Designing a nanobody against an archaeal ArsR family regulator

A tryptophan sits in a loop among the helices of our target, an ArsR family transcriptional regulator from Archaea. Around it lies a mixed surface of hydrophobic, polar and charged side chains.

Target sequence: MVRLSNNTINLLKEDILSILYENSGRGMFTKEIARELRRDKEFTLQLLLEMKNVGWVDEVIGKNSRGIRKRWKISRELFEIWNKK

Starting nanobody: AVQLQASGGGFVQPGGSLRLSCAASGFISVLSTLNWFRQAPGKEREFVSEIDWSDGSTYYADSVKGRFTISRDNSKNTVYLQMNSLRAEDTATYYCAKIFLAGLPRGSIDYWGQGTQVTVSS

The two are predicted to dock like this:
């Protein structure tokens, strides 16, 4: 079993937030985020679920979804804080 | 990967000065602070100084105000701690930390570097 360091995992979570902040209007599918991170989709989903649990990101069903596609967005709270910086 | 490398420690007489440096490898977002903490043997780690990466605002523990100055060089992702009028009670291992989402209610992510020893001989 390959073990990633806590620092590596934390940097990936920072990267996810930066990616989602820059794409706050549309949101992003898990596979798109995984491509940007150069990481496997299942692992990326695990990180996103952890971040959703703490309230940093939200899972949103998009208007253009065919009913089974979910997009990720940075939480409104973090987006507003980030914009004021 | 983010690495924080603190340097510049050493031995100094009371009243002397030292300048610590901390180079961060990797991106530092506007939601981060870079921080100095210190820990003397047998004591809890304590806050020394902070610089907010968004606007460069600085904060200091009461015990160091007027003697220590935190500053940054954004082009090098580096923070400095200028320590003047050093006292025996400033003897400690000094640590540099990056704190992402500092002070926000849903938690933060912190990254710690190796410490550098500062010894002020009495």
């Amino acid at each position: 079993m390959v073990r990633l360091s806590n620092n590596t995992i934390n940097l990936l979570k920072e990267d996810i937030l930066s990616i989602l902040y820059e794409n706050s209007g549309r949101g992003m599918f898990t596979k798109e985020i995984a491509r940007e991170l150069r990481r496997d989709k299942e692992f990326t989903l695990q990180l996103l679920l952890e971040m959703k649990n703490v309230g940093w990101v939200d899972e949103v069903i998009g208007k253009n979804s065919r009913g089974i596609r979910k997009r990720w967005k940075i939480s409104r709270e973090l987006f507003e804080i980030w914009n004021k910086k | 990967a983010v690495q924080l490398q603190a340097s510049g420690g050493g031995f100094v007489q009371p009243g002397g000065s030292l300048r610590l440096s901390c180079a961060a490898s990797g991106f530092i977002s506007v939601l981060s602070t870079l921080n100095w903490f210190r820990q003397a043997p047998g004591k809890e780690r304590e806050f020394v100084s902070e610089i907010d990466w968004s606007d460069g605002s600085t904060y200091y523990a009461d015990s160091v105000k007027g003697r220590f100055t935190i500053s940054r060089d954004n082009s090098k992702n580096t923070v400095y701690l200028q320590m003047n009028s050093l006292r025996a009670e400033d003897t400690a291992t000094y640590y540099c930390a990056k704190i992402f989402l500092a002070g926000l209610p849903r938690g933060s992510i912190d990254y710690w570097g190796q410490g550098t020893q500062v010894t002020v001989s009495s």

Numbering runs sequentially along each chain and follows no antibody scheme. At the start, that tryptophan, W56, meets binder L101 and I109 in the CDR3 loop. From the same loop, K98 and R106 form salt bridges with target E14 and E77, while CDR1 and CDR2 gather at the target's last residue, K85. Every structure here, and every rise or fall in binding, is a computational estimate rather than a measurement.

1. How does V30S+L31W, in CDR1, affect recognition of the target? Predicted recognition improves greatly. Binder V30 touches target K85, whereas S30 has no steady partner, and position 31 goes from packing against target W82 and K85 to meeting Y21 and W82. The larger ring plausibly suits these aromatic neighbours, though the two edits cannot be separated. Binder F100 and L101 also gain W82, while L101 leaves W56 and CDR2 releases K85, losing the salt bridge from binder D52. Both edits are carried forward.

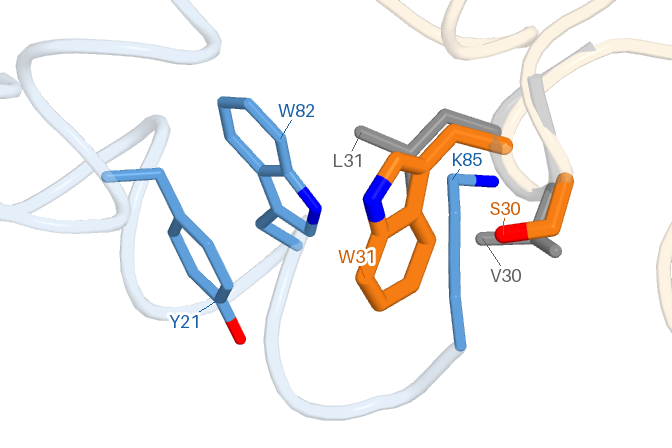
V30S+L31W near target Y21, W82 and K85, with old side chains gray, new ones orange and target residues blue. Throughout, dashed lines are the polar contacts of just the one model drawn; the discussion ignores those that don't recur across predictions.

2. Does F100E+R106H, in CDR3, improve or worsen binding? It is predicted to worsen it sharply, and is dropped. Binder F100 rests against target E14, L17 and W82, while R106 pairs with E77 and hydrogen-bonds to the V54 backbone. The mutant cannot be placed reliably. An acid beside E14 may be repelled, and a mostly neutral histidine would be a poor partner for E77.

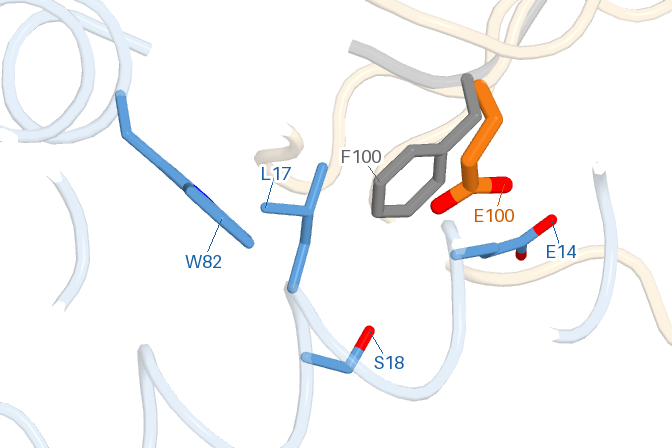
F100E beside target E14, L17, S18 and W82.

3. Does binding rise after L104D+P105S, in CDR3? No, predicted binding falls steeply, with no dependable pose, so neither edit stays. Binder L104 lies against target L17, W56 and L78, and P105 touches W56 and E77, with a backbone hydrogen bond to W56. Burying a charge among hydrophobic groups is probably costly, and losing proline may loosen the loop.

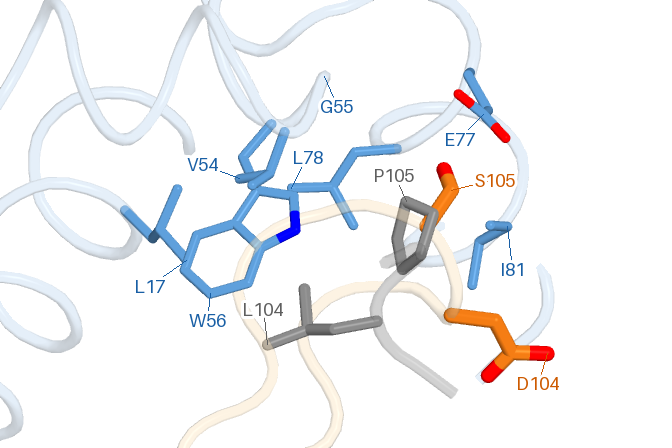
L104D+P105S among target L17, W56, E77, L78 and I81.

4. Does the F100K mutant bind more tightly or more loosely than the best design so far? Far more loosely, by prediction, so F100 remains. Lysine might seem a natural partner for target E14, but the phenylalanine also covers L17 and W82, and no trustworthy pose emerges with the replacement. A flexible, charged chain probably cannot supply that packing.

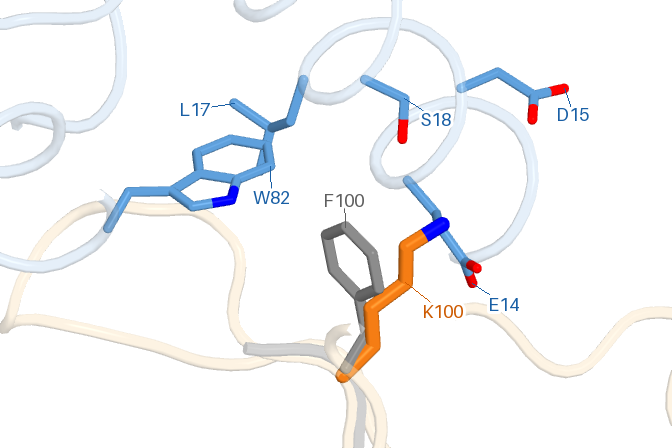
F100K near target E14, D15, L17 and W82.

5. What does R106F+S108M, in CDR3, do to recognition? Modelled recognition suffers badly, and the pair is discarded. Phenylalanine cannot reproduce the salt bridge from binder R106 to target E77, while methionine adds length where S108 only grazes target W56. The new contacts are uncertain, and either edit could be responsible.

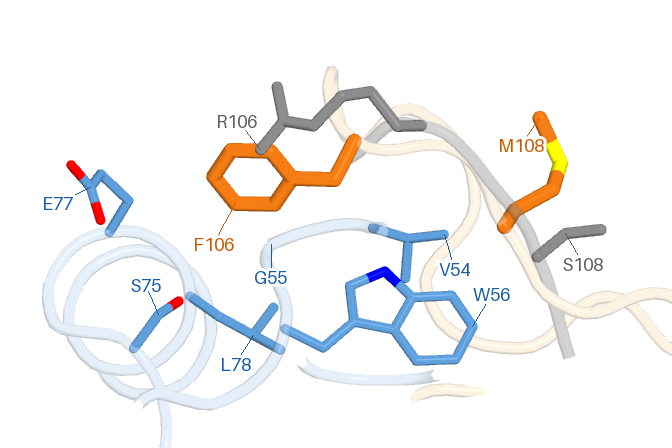
R106F+S108M beside target V54, W56 and E77.

6. Is binding better or worse with L101W+R106N, in CDR3? Much worse in the prediction, so both are set aside. Binder L101 fits against target W82 and K85, where tryptophan may be too bulky, and asparagine removes the charge facing target E77. Without a credible pose, both explanations remain inferences.

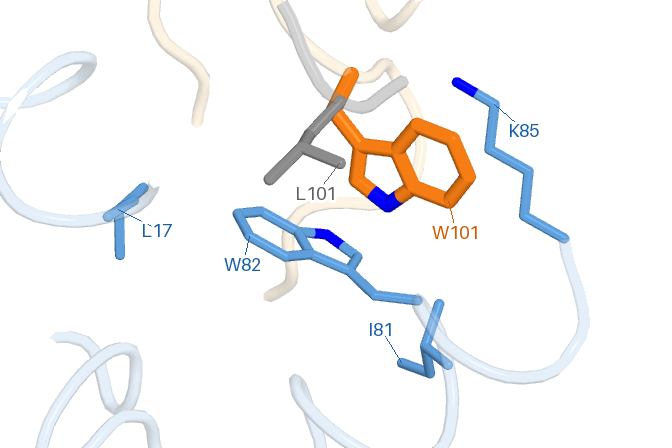
L101W near target L17, I81, W82 and K85.

7. Does S108I, in CDR3, raise binding? Yes, predicted binding rises. Both serine and isoleucine merely brush target W56, so the contacts do not explain the gain. A branched, hydrophobic side chain might steady the loop, but that is conjecture. S108I joins V30S+L31W in the best design so far.

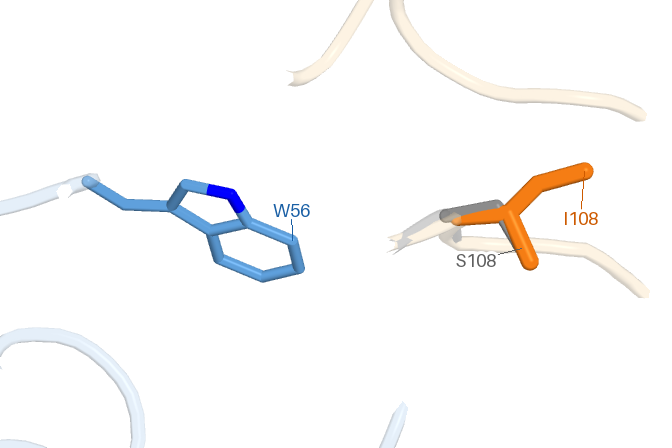
S108I next to target W56.

8. Does W31L+A102R, spanning CDR1 and CDR3, tighten or loosen the hold? The computed hold is looser, and the mutant is not kept. Binder W31 by now touches target W82 and K85, as does the leucine replacing it. Binder A102 makes a backbone hydrogen bond to K85, but R102 finds no lasting partner. Although binder D52 regains its bridge to K85, F100 loses target L17 and L101 loses K85, which suggests that CDR3 sits less snugly.

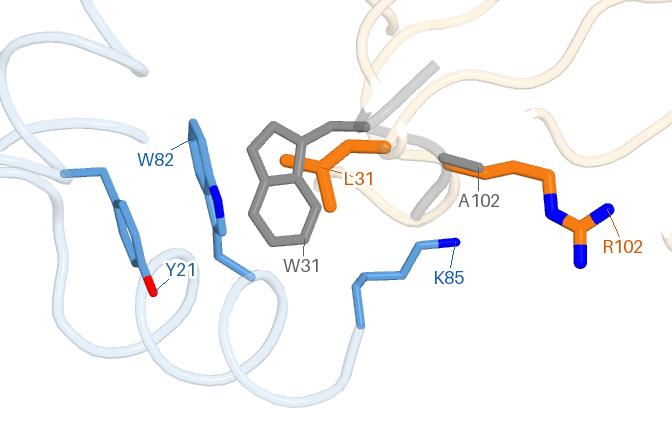
W31L+A102R beside target Y21, W82 and K85.

9. How does recognition respond to G103H+L104Y, in CDR3? It is expected to suffer greatly, so neither edit is retained. Binder G103 skims target I81, and L104 nestles against W56 and L78. Both replacements are larger, and the mutant has no well-defined placement. The loop may need glycine's flexibility, or tyrosine may crowd the space that leucine fills.

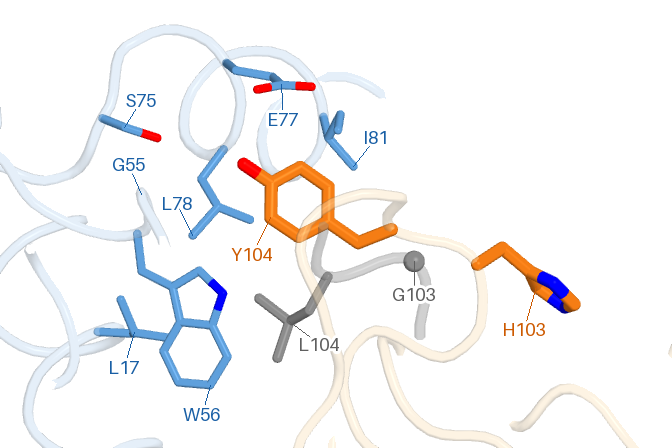
G103H+L104Y among target L17, W56, L78 and I81.

10. Does G103M+I109A, in CDR3, help or harm binding? It does great harm to predicted binding and is dropped. Binder I109 reaches target N10, K13, E14 and W56, a span alanine is probably too short to cover. The pose becomes uncertain, however, and losing the glycine beside target I81 could matter as well.

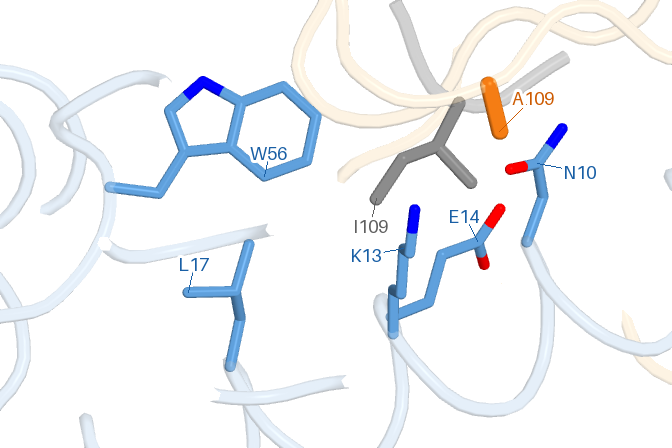
I109A beside target N10, K13, E14 and W56.

11. Does binding go up with S30I+W31L, in CDR1? No, modelled binding goes far down, so S30 and W31 stay. Position 30 has no steady contact either way, and L31 still meets target W82 and K85. The bridge from binder D52 to K85 returns, but L101 and A102 let go of K85, and F100 leaves target L17. The resemblance to mutant 8 suggests that W31 supports CDR3, though neither mutant isolates it.

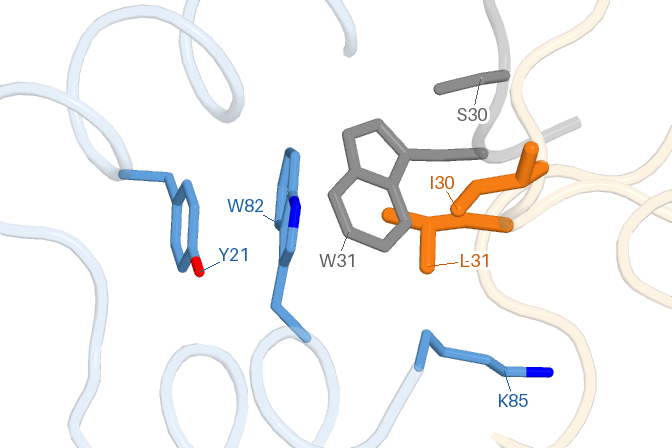
S30I+W31L near target Y21, W82 and K85.

12. Is L101N+D110G, in CDR3, a tighter or looser binder than the best design so far? It is predicted to be much looser, lacks a reliable pose and is discarded. Asparagine puts a polar group where binder L101 lies against target W82 and K85. Binder D110 hydrogen-bonds to target N10 through its backbone, which glycine could also do, though added flexibility may unsettle the loop.

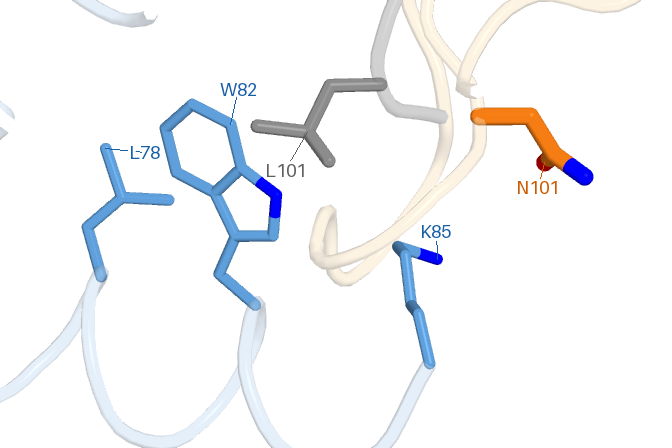
L101N beside target L78, W82 and K85.

13. What is the effect of F100M, in CDR3, on recognition? Computed recognition suffers heavily, and F100 stays. Methionine is hydrophobic, yet putting it in place of the ring against target E14, L17 and W82 leaves no convincing pose. Together with the lysine and glutamate mutants, this suggests that the site favors a flat aromatic shape as well as nonpolar character.

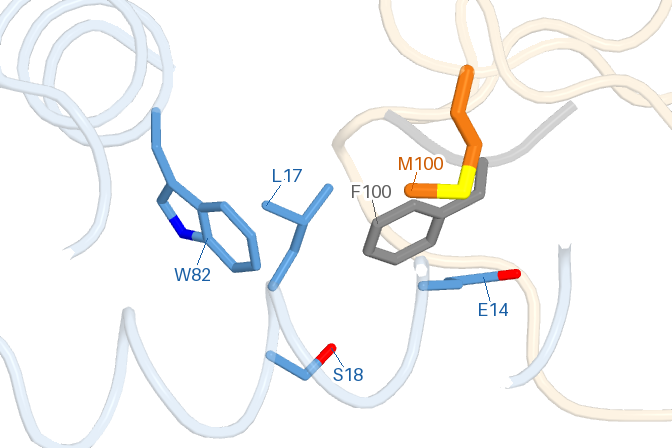
F100M among target E14, L17, S18 and W82.

14. Does W31V+R106W, in CDR1 and CDR3, strengthen or weaken binding? It weakens predicted binding greatly and is set aside. Binder V31 still touches target W82 and K85, and W106 spreads over W56, E77, L78 and I81, giving up the E77 salt bridge and the V54 hydrogen bond. Binder D52 regains K85, but L101 loses W82 and K85, and A102 loses its hydrogen bond. The new contacts apparently cannot repay these losses.

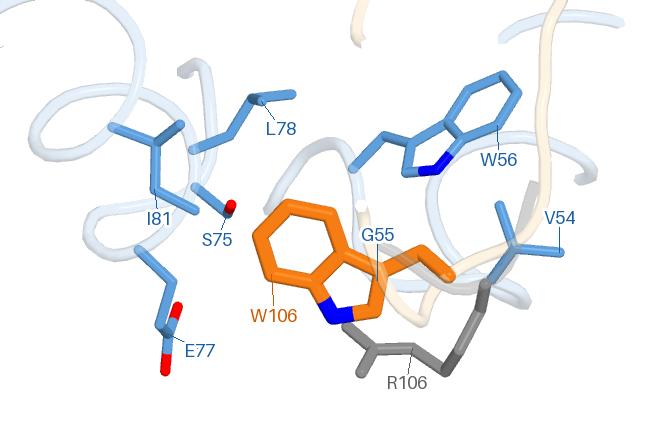
R106W near target V54, W56, E77, L78 and I81.

15. Does binding increase after R106N+D110S, in CDR3? No, it is predicted to decrease, so neither edit is adopted. Binder N106 keeps the packing and hydrogen bond at target V54, and S110 keeps the backbone bond to N10. The salt bridge to target E77 disappears, as does the contact between binder P105 and target I81. The missing bridge is a plausible cause, although D110S may contribute.

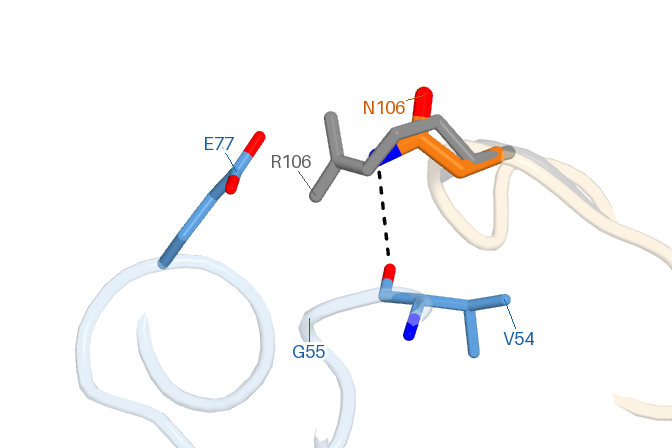
R106N beside target V54, G55 and E77.

16. Does W31L+D110V, in CDR1 and CDR3, grip more tightly or more loosely than the best design so far? The predicted grip is far looser, and the mutant is dropped. Leucine offers target W82 and K85 less surface than tryptophan does, and valine may disturb the backbone that bonds to target N10. The pose is too uncertain to tell which matters more.

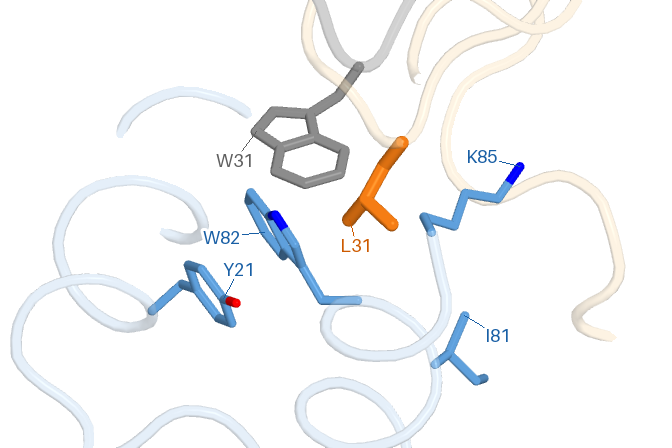
W31L near target Y21, I81, W82 and K85.

The best design overall is mutant 7, carrying V30S+L31W+S108I. It is predicted to bind far better than the start, and its interface is modelled with confidence.

Final sequence: AVQLQASGGGFVQPGGSLRLSCAASGFISSWSTLNWFRQAPGKEREFVSEIDWSDGSTYYADSVKGRFTISRDNSKNTVYLQMNSLRAEDTATYYCAKIFLAGLPRGIIDYWGQGTQVTVSS

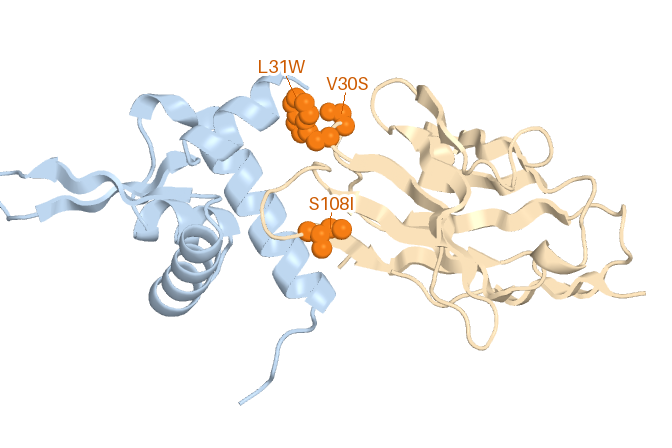
The whole complex, with the target pale blue, the binder pale orange and the side chains of V30S+L31W+S108I as orange spheres.

So what does this target want from a binder? The predictions favor an interface carried mainly by CDR3. The clearest preference is for aromatic F100 against target E14, L17 and W82. They also favor binder W31 and L101 at target W82 and K85, and hydrophobic L104, P105 and I109 around target W56, although that evidence comes from paired edits. Isoleucine is preferred to serine at binder position 108, despite little direct contact.

Around this core, the predictions favor positive charge facing the target's glutamates, with binder R106 at E77. Binder K98 bridges to E14, and Y111 lies along target N7, N10 and L11 and hydrogen-bonds to E14, but neither is tested by an edit. The designs predicted to fare worse put charged or polar groups into the hydrophobic patch, shrink binder W31 or I109, enlarge residues 101 to 104, or replace R106 or D110, so those are the changes to avoid.